# Minibinder variants against *Pseudomonas aeruginosa* isochorismate pyruvate lyase

Target sequence: MKTPEDCTGLADIREAIDRIDLDIVQALGRRMDYVKAASRFKASEAAIPAPERVAAMLPERARWAEENGLDAPFVEGLFAQIIHWYIAEQIKYWRQTRGAA

Starting binder: QTEEEILEEMRRILLQAIEDVKRLKEKGLSKEQIRSYIRYHKVYIEQVKAKLSERGARVLQKHLEILDRLYEEYARQ

A model of the two together, with the target as the first chain:
Amino acid sequence: MKTPEDCTGLADIREAIDRIDLDIVQALGRRMDYVKAASRFKASEAAIPAPERVAAMLPERARWAEENGLDAPFVEGLFAQIIHWYIAEQIKYWRQTRGAA
Amino acid sequence: QTEEEILEEMRRILLQAIEDVKRLKEKGLSKEQIRSYIRYHKVYIEQVKAKLSERGARVLQKHLEILDRLYEEYARQ
């Protein structure tokens, strides 16, 4: 993958962005695997949302955005969406593996 | 899922969010953490609101206003 400075046109740029986007999607997949694995340690469905953990995570993601030159409210909003979706998926998985038998 | 079922679920989520904010404060979480938690719920409510009828969107707009008041009460610096 060429560095931004080494790109000779939009084709080089798009190739780099496509590779980065694939890495992002793959990381989201790995994150989902761990979120589902966490269901083993939840004694009840009510334990899955974890408000204290969510409240701690989001300012940290905002700080990471700042450290990388990104808009912190935007990145925090992205993680709010990710977390909401993943909690819903963990609940479904918990019900499939422990709620139904 | 009907719009009525969605709105009932969203009401339960709002009530739980209000209770969570009270518990987070009691447990000593920072104002920044509580502000982020309220915004976390607002982001989801906005997503659902965008998919509803005009009537359903008005209901969820009231949920957002409740969370805005909570934000000002618990999360102000």

All structures and binding effects described here are computed predictions, not measurements.

## Binder helix 2 near target Ala55 and Pro59

The first mutant, Gln33Ile, replaces a binder glutamine that rests against target Ala55 and Ala56. The predicted effect is strongly negative, and the starting design is kept. Ile33 touches only Ala55, and new salt bridges (binder Arg23 to target Glu52, binder Glu32 to target Arg63) do not compensate. A β-branched side chain may fit this helical site less well than a long, flexible one.

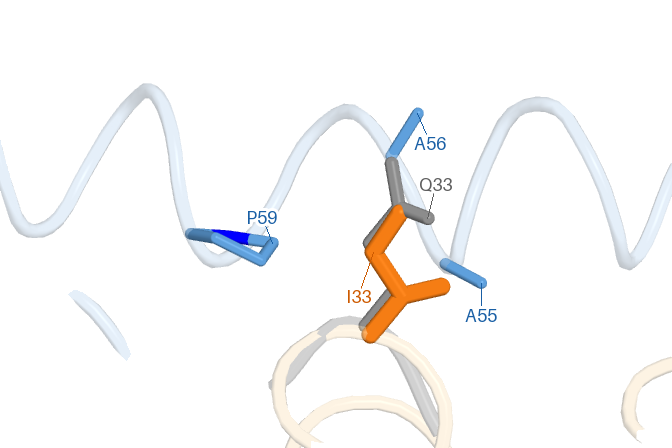
Gln33Ile beside target Ala55, Ala56 and Pro59, with the old side chain gray, the new one orange and target residues blue. The close-ups each come from a single predicted structure, whose polar contacts are dashed; only those that persist from model to model count as bonds in the text.

Binder Ser36 lies against target Pro59 and hydrogen-bonds to target Glu76. Ser36Ala is expected to help slightly, and this mutant becomes the best design so far. Alanine keeps the proline contact and gives up the hydrogen bond, a loss that its stronger preference for helices may offset.

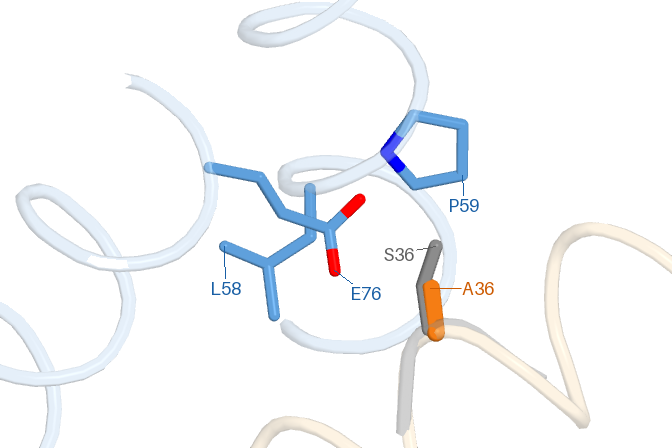
Ser36Ala with target Leu58, Pro59 and Glu76.

Lys27Arg + Gln33Val + Tyr37Leu + Gln47Asn spans the interface. On the target, the lysine pairs with Glu52, the first glutamine touches Ala55, the tyrosine covers Pro51, Val54 and Ala55, and the second glutamine hydrogen-bonds to Gln81. The combination is expected to hurt badly and is dropped. No reliable bound arrangement emerges. Losing the aromatic ring and again placing a β-branch at position 33 are plausible causes, but neither is isolated.

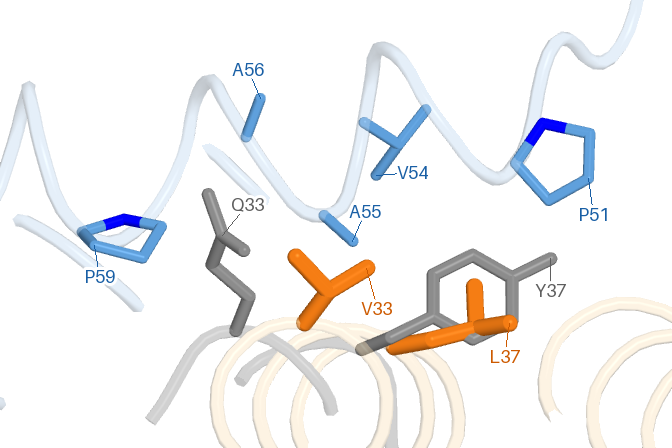
Tyr37Leu and Gln33Val near target Pro51, Val54, Ala55 and Ala56.

## The flanks at target Glu52 and His84

In Leu24Phe + Tyr44Gly, the outgoing helix 1 leucine contacts target Pro51 and Glu52, while the helix 2 tyrosine leans on target His84. The predicted effect is slightly positive, and both substitutions are carried forward. Phe24 additionally reaches target Ala55, and the Gly44 backbone hydrogen-bonds to His84. Binder Val43 takes over packing against target Gln81 from binder Gln47. Broader coverage by the ring or a closer approach of the helix could explain the gain.

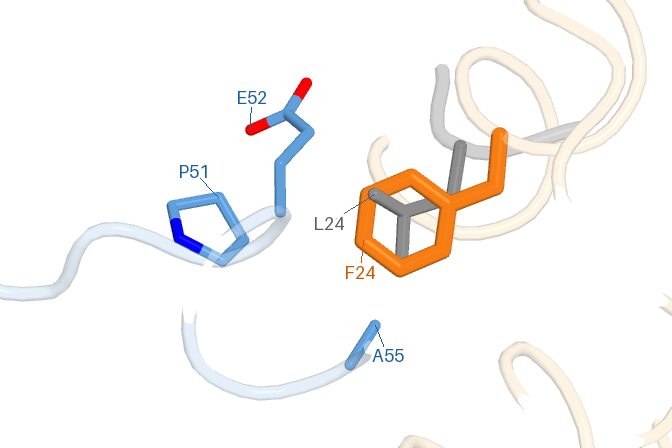
Leu24Phe against target Pro51, Glu52 and Ala55.

Val43Thr puts a hydroxyl on a helix 2 side chain that touches target Ala80 and Gln81. The predicted effect is neutral, so valine stays. Threonine retains only Ala80, which suggests that the Gln81 contact adds little.

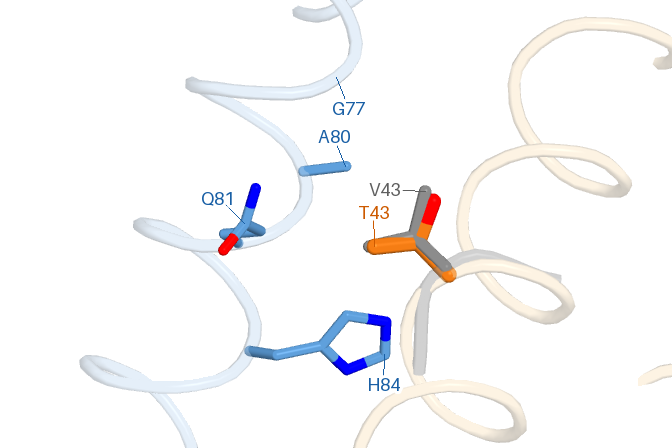
Val43Thr among target Gly77, Ala80, Gln81 and His84.

On helix 1, Lys27His replaces a lysine that forms a salt bridge with target Glu52. It is expected neither to help nor to hurt, and is not adopted. Histidine makes no lasting target contact. The bridge may be dispensable because binder Arg23 also pairs with Glu52.

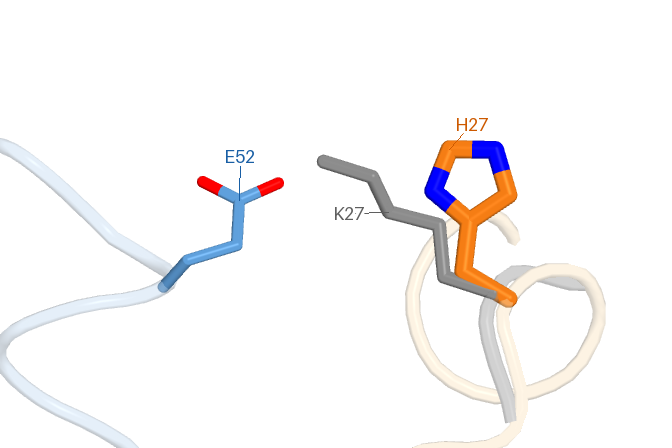
Lys27His and target Glu52.

Phe24Met + Ala36Ser + Gly44His + Gln47Asn changes the ring over target Pro51, Glu52 and Ala55, the alanine on target Pro59, the glycine bonded to target His84, and a glutamine that now only grazes target Gln81 and His84. Its predicted effect is negative, and the best design so far stands. Met24 keeps the ring's partners, while Ser36, His44 and Asn47 hydrogen-bond to target Glu76, His84 and Gln81, respectively. However, binder Arg39 loses its salt bridge to Glu76, and binder Tyr40 its backbone hydrogen bond to His84. The new polar contacts may not repay those losses.

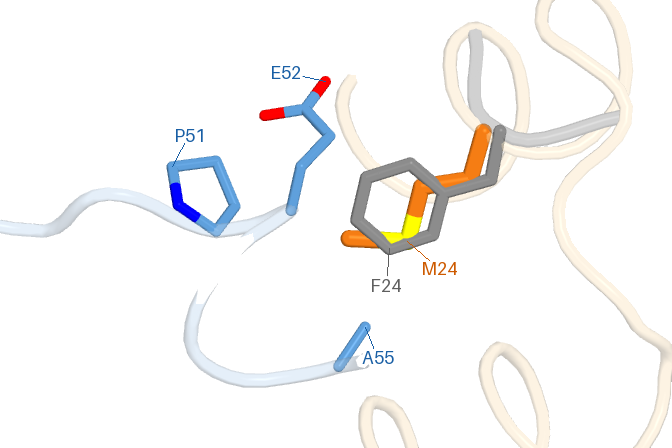
Phe24Met beside target Pro51, Glu52 and Ala55.

## The edge at target Gln81

Gln47Leu + Asp68Ser alters that same glutamine and a helix 3 aspartate with no stable target contact. Predicted binding is essentially unchanged, and the pair is set aside. Leu47 settles against target Gln81 while Ser68 stays out of contact, so the added packing seems to be worth little here.

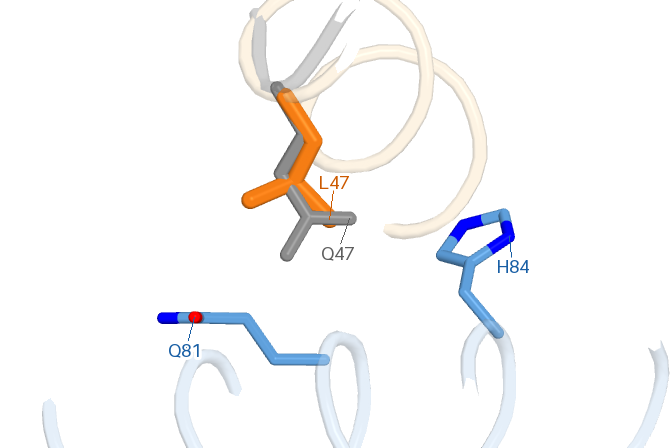
Gln47Leu with target Gln81 and His84.

Ile45Thr + Gln47Leu couples the same leucine with a change to a helix 2 isoleucine that does not engage the target. This mutant is expected to hurt slightly and is not kept. Leu47 again meets target Gln81, and Thr45 finds no target partner. Comparison with the previous mutant points tentatively to the threonine, which may weaken the helix or the binder's own packing.

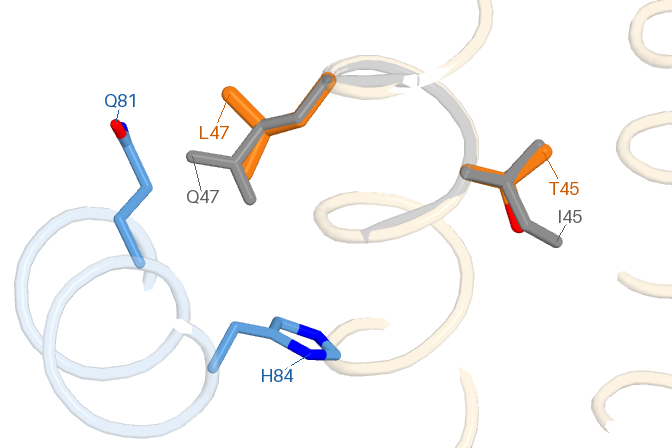
Gln47Leu and Ile45Thr, shown with target Gln81 and His84.

## The face from target Pro51 to Glu76

In Leu29Tyr + Ala36Tyr + Arg39Lys + His41Asn, the original loop leucine brushes target Ala55, the alanine sits on target Pro59, the arginine pairs with target Glu76, and the histidine skims target His84. The predicted effect is negative, so none is retained. Tyr29 reaches target Glu52 and Ala55, Tyr36 spreads over target Leu58, Pro59, Ala62 and Glu76, and Lys39 and Asn41 behave like their predecessors. Meanwhile, binder Gln33 and Tyr37 lose Ala55, and binder Glu32 loses Pro59. The bulky rings may prop the surfaces apart.

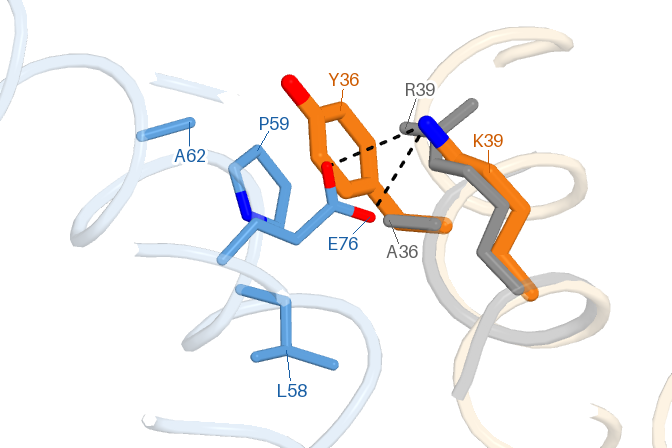
Ala36Tyr and Arg39Lys near target Leu58, Pro59, Ala62 and Glu76.

Glu32Met exchanges a glutamate early in helix 2 that lies against target Pro59. No real change in binding is expected, and glutamate remains. Methionine touches the same proline, suggesting that a charge is not essential here.

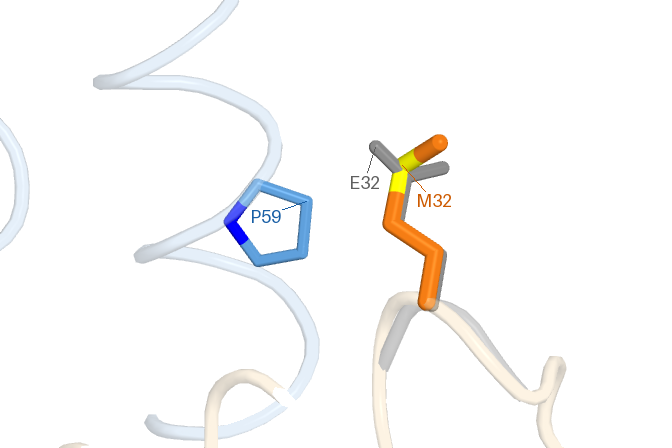
Glu32Met next to target Pro59.

Phe24Leu + Val43Ile shrinks the side chain covering target Pro51, Glu52 and Ala55, and enlarges the one on target Ala80 and Gln81. With a neutral predicted effect, it leaves the best design so far in place. Leu24 holds only Glu52, Ile43 holds only Ala80, and binder Gly44 loses its bond to target His84, although binder Lys27 and Gln33 gain some packing. The phenylalanine ring therefore looks nonessential.

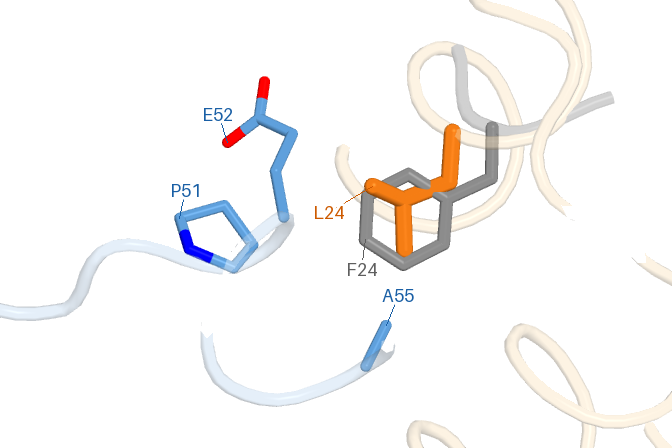
Phe24Leu with target Pro51, Glu52 and Ala55.

Ile13Met + Gln33Lys + Gln47Leu + Asp68Ser changes the glutamines beside target Ala55 and Gln81, plus noncontacting residues in helices 1 and 3. The set is expected to make little difference and is not taken forward. Lys33 touches target Ala55 and Ala56, and Leu47 meets Gln81 as binder Val43 lets go of it. Lysine may be tolerated because, like glutamine, it is flexible and unbranched near the backbone.

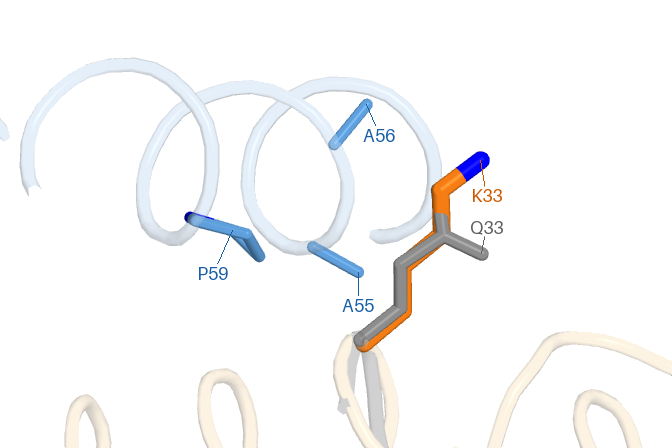
Gln33Lys beside target Ala55, Ala56 and Pro59.

## Binder helix 2 and its neighboring helices

Ala36Ser + Gly44His + Gln47Leu + Tyr74Ile replaces residues facing target Pro59, His84 and Gln81, along with a helix 3 tyrosine outside the interface. The predicted effect is negligible, and the mutant is left behind. Ser36, His44 and Leu47 rest against those respective target residues without hydrogen-bonding to them. Binder Arg39 keeps its bridge to target Glu76, which may be why this mutant fares better than the earlier one containing Ala36Ser + Gly44His.

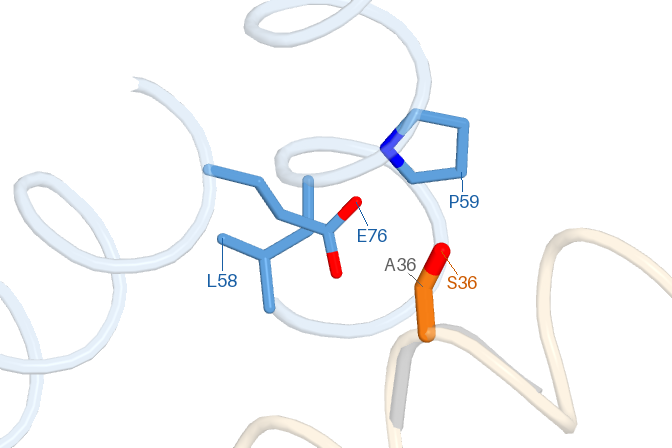
Ala36Ser near target Leu58, Pro59 and Glu76.

In Arg23Tyr + Phe24Arg + Ala36Ile + Tyr40Met, the old arginine pairs with target Glu52, the phenylalanine covers the target Pro51 patch, and the alanine meets target Pro59. The tyrosine nestles among target Val54, Leu58, Ala80, Ile83 and His84. A large negative effect is predicted, and the mutant is discarded. Its placement on the target is too uncertain to assign contacts. Removing the central tyrosine is a likely cause, though a charge at position 24 or either other substitution could contribute.

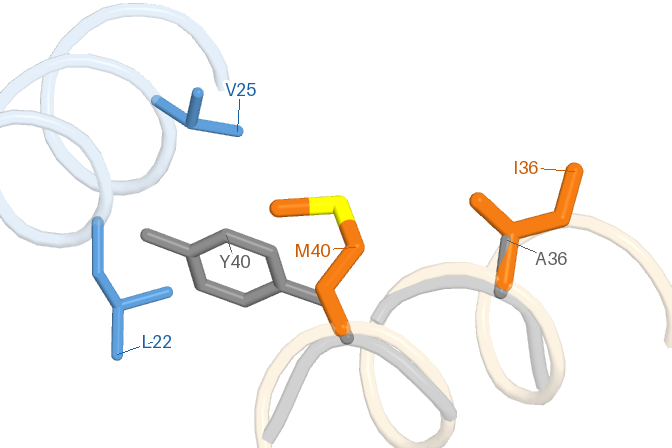
Tyr40Met and Ala36Ile with target Leu22 and Val25, the old binder superimposed on the new pose.

Lys42Met + Gln47Leu + Tyr71His + Tyr74Ile changes the glutamine at the fringe of target Gln81 and His84, together with a helix 2 lysine and two helix 3 tyrosines that lack persistent target contacts. It is expected to help and becomes the best design so far. Of the new residues, only Leu47 touches the target, at Gln81. Earlier mutants with that leucine show no gain, so the contacts do not explain the result. An effect on the binder's own fold is possible.

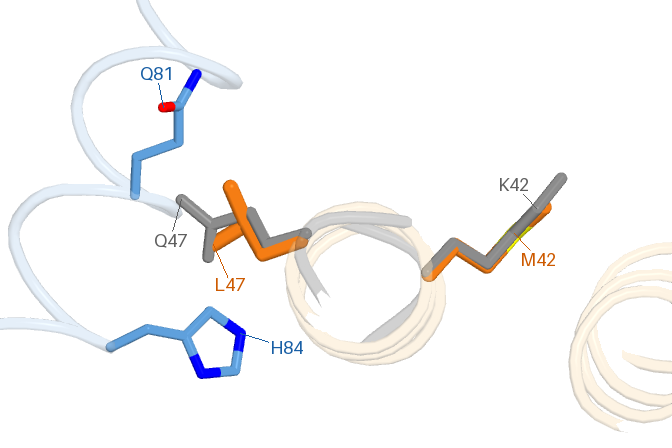
Gln47Leu and Lys42Met, shown with target Gln81 and His84.

## The whole interface

The best design overall carries Leu24Phe + Ser36Ala + Lys42Met + Tyr44Gly + Gln47Leu + Tyr71His + Tyr74Ile. Relative to the start, the combined predicted effect is strongly positive, and the modelled interface is confident.

Final binder: QTEEEILEEMRRILLQAIEDVKRFKEKGLSKEQIRAYIRYHMVGIELVKAKLSERGARVLQKHLEILDRLHEEIARQ

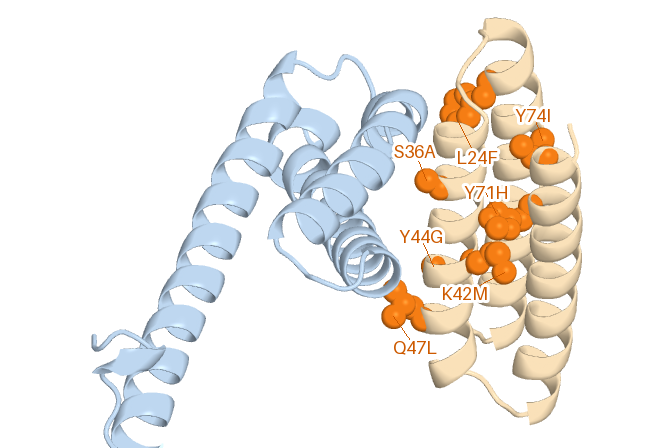
The final complex, with the target pale blue, the binder pale orange and side chains that differ from the start as orange spheres.

The predictions favor a binder helix that lays aromatic side chains on the target's largely nonpolar patch. Binder Tyr37 covers target Pro51, Val54 and Ala55, and binder Tyr40 sits among target Val54, Leu58, Ala80, Ile83 and His84. Both appear to carry the interface, although neither is varied alone.

Around them, the favored binder has a hydrophobic residue at 24, a flexible side chain at 33 and a small one at 36, with Arg23 and Arg39 facing target Glu52 and Glu76. Glycine at 44 and leucine at 47 fit well, without evidence that either helps by itself. Binder positions 27, 32 and 43 tolerate some variation.

The predictions argue against β-branching at 33 and, less certainly, against bulky rings at 29 and 36 together, replacing either interface tyrosine, or adding hydrogen bonds at the expense of the Arg39 salt bridge.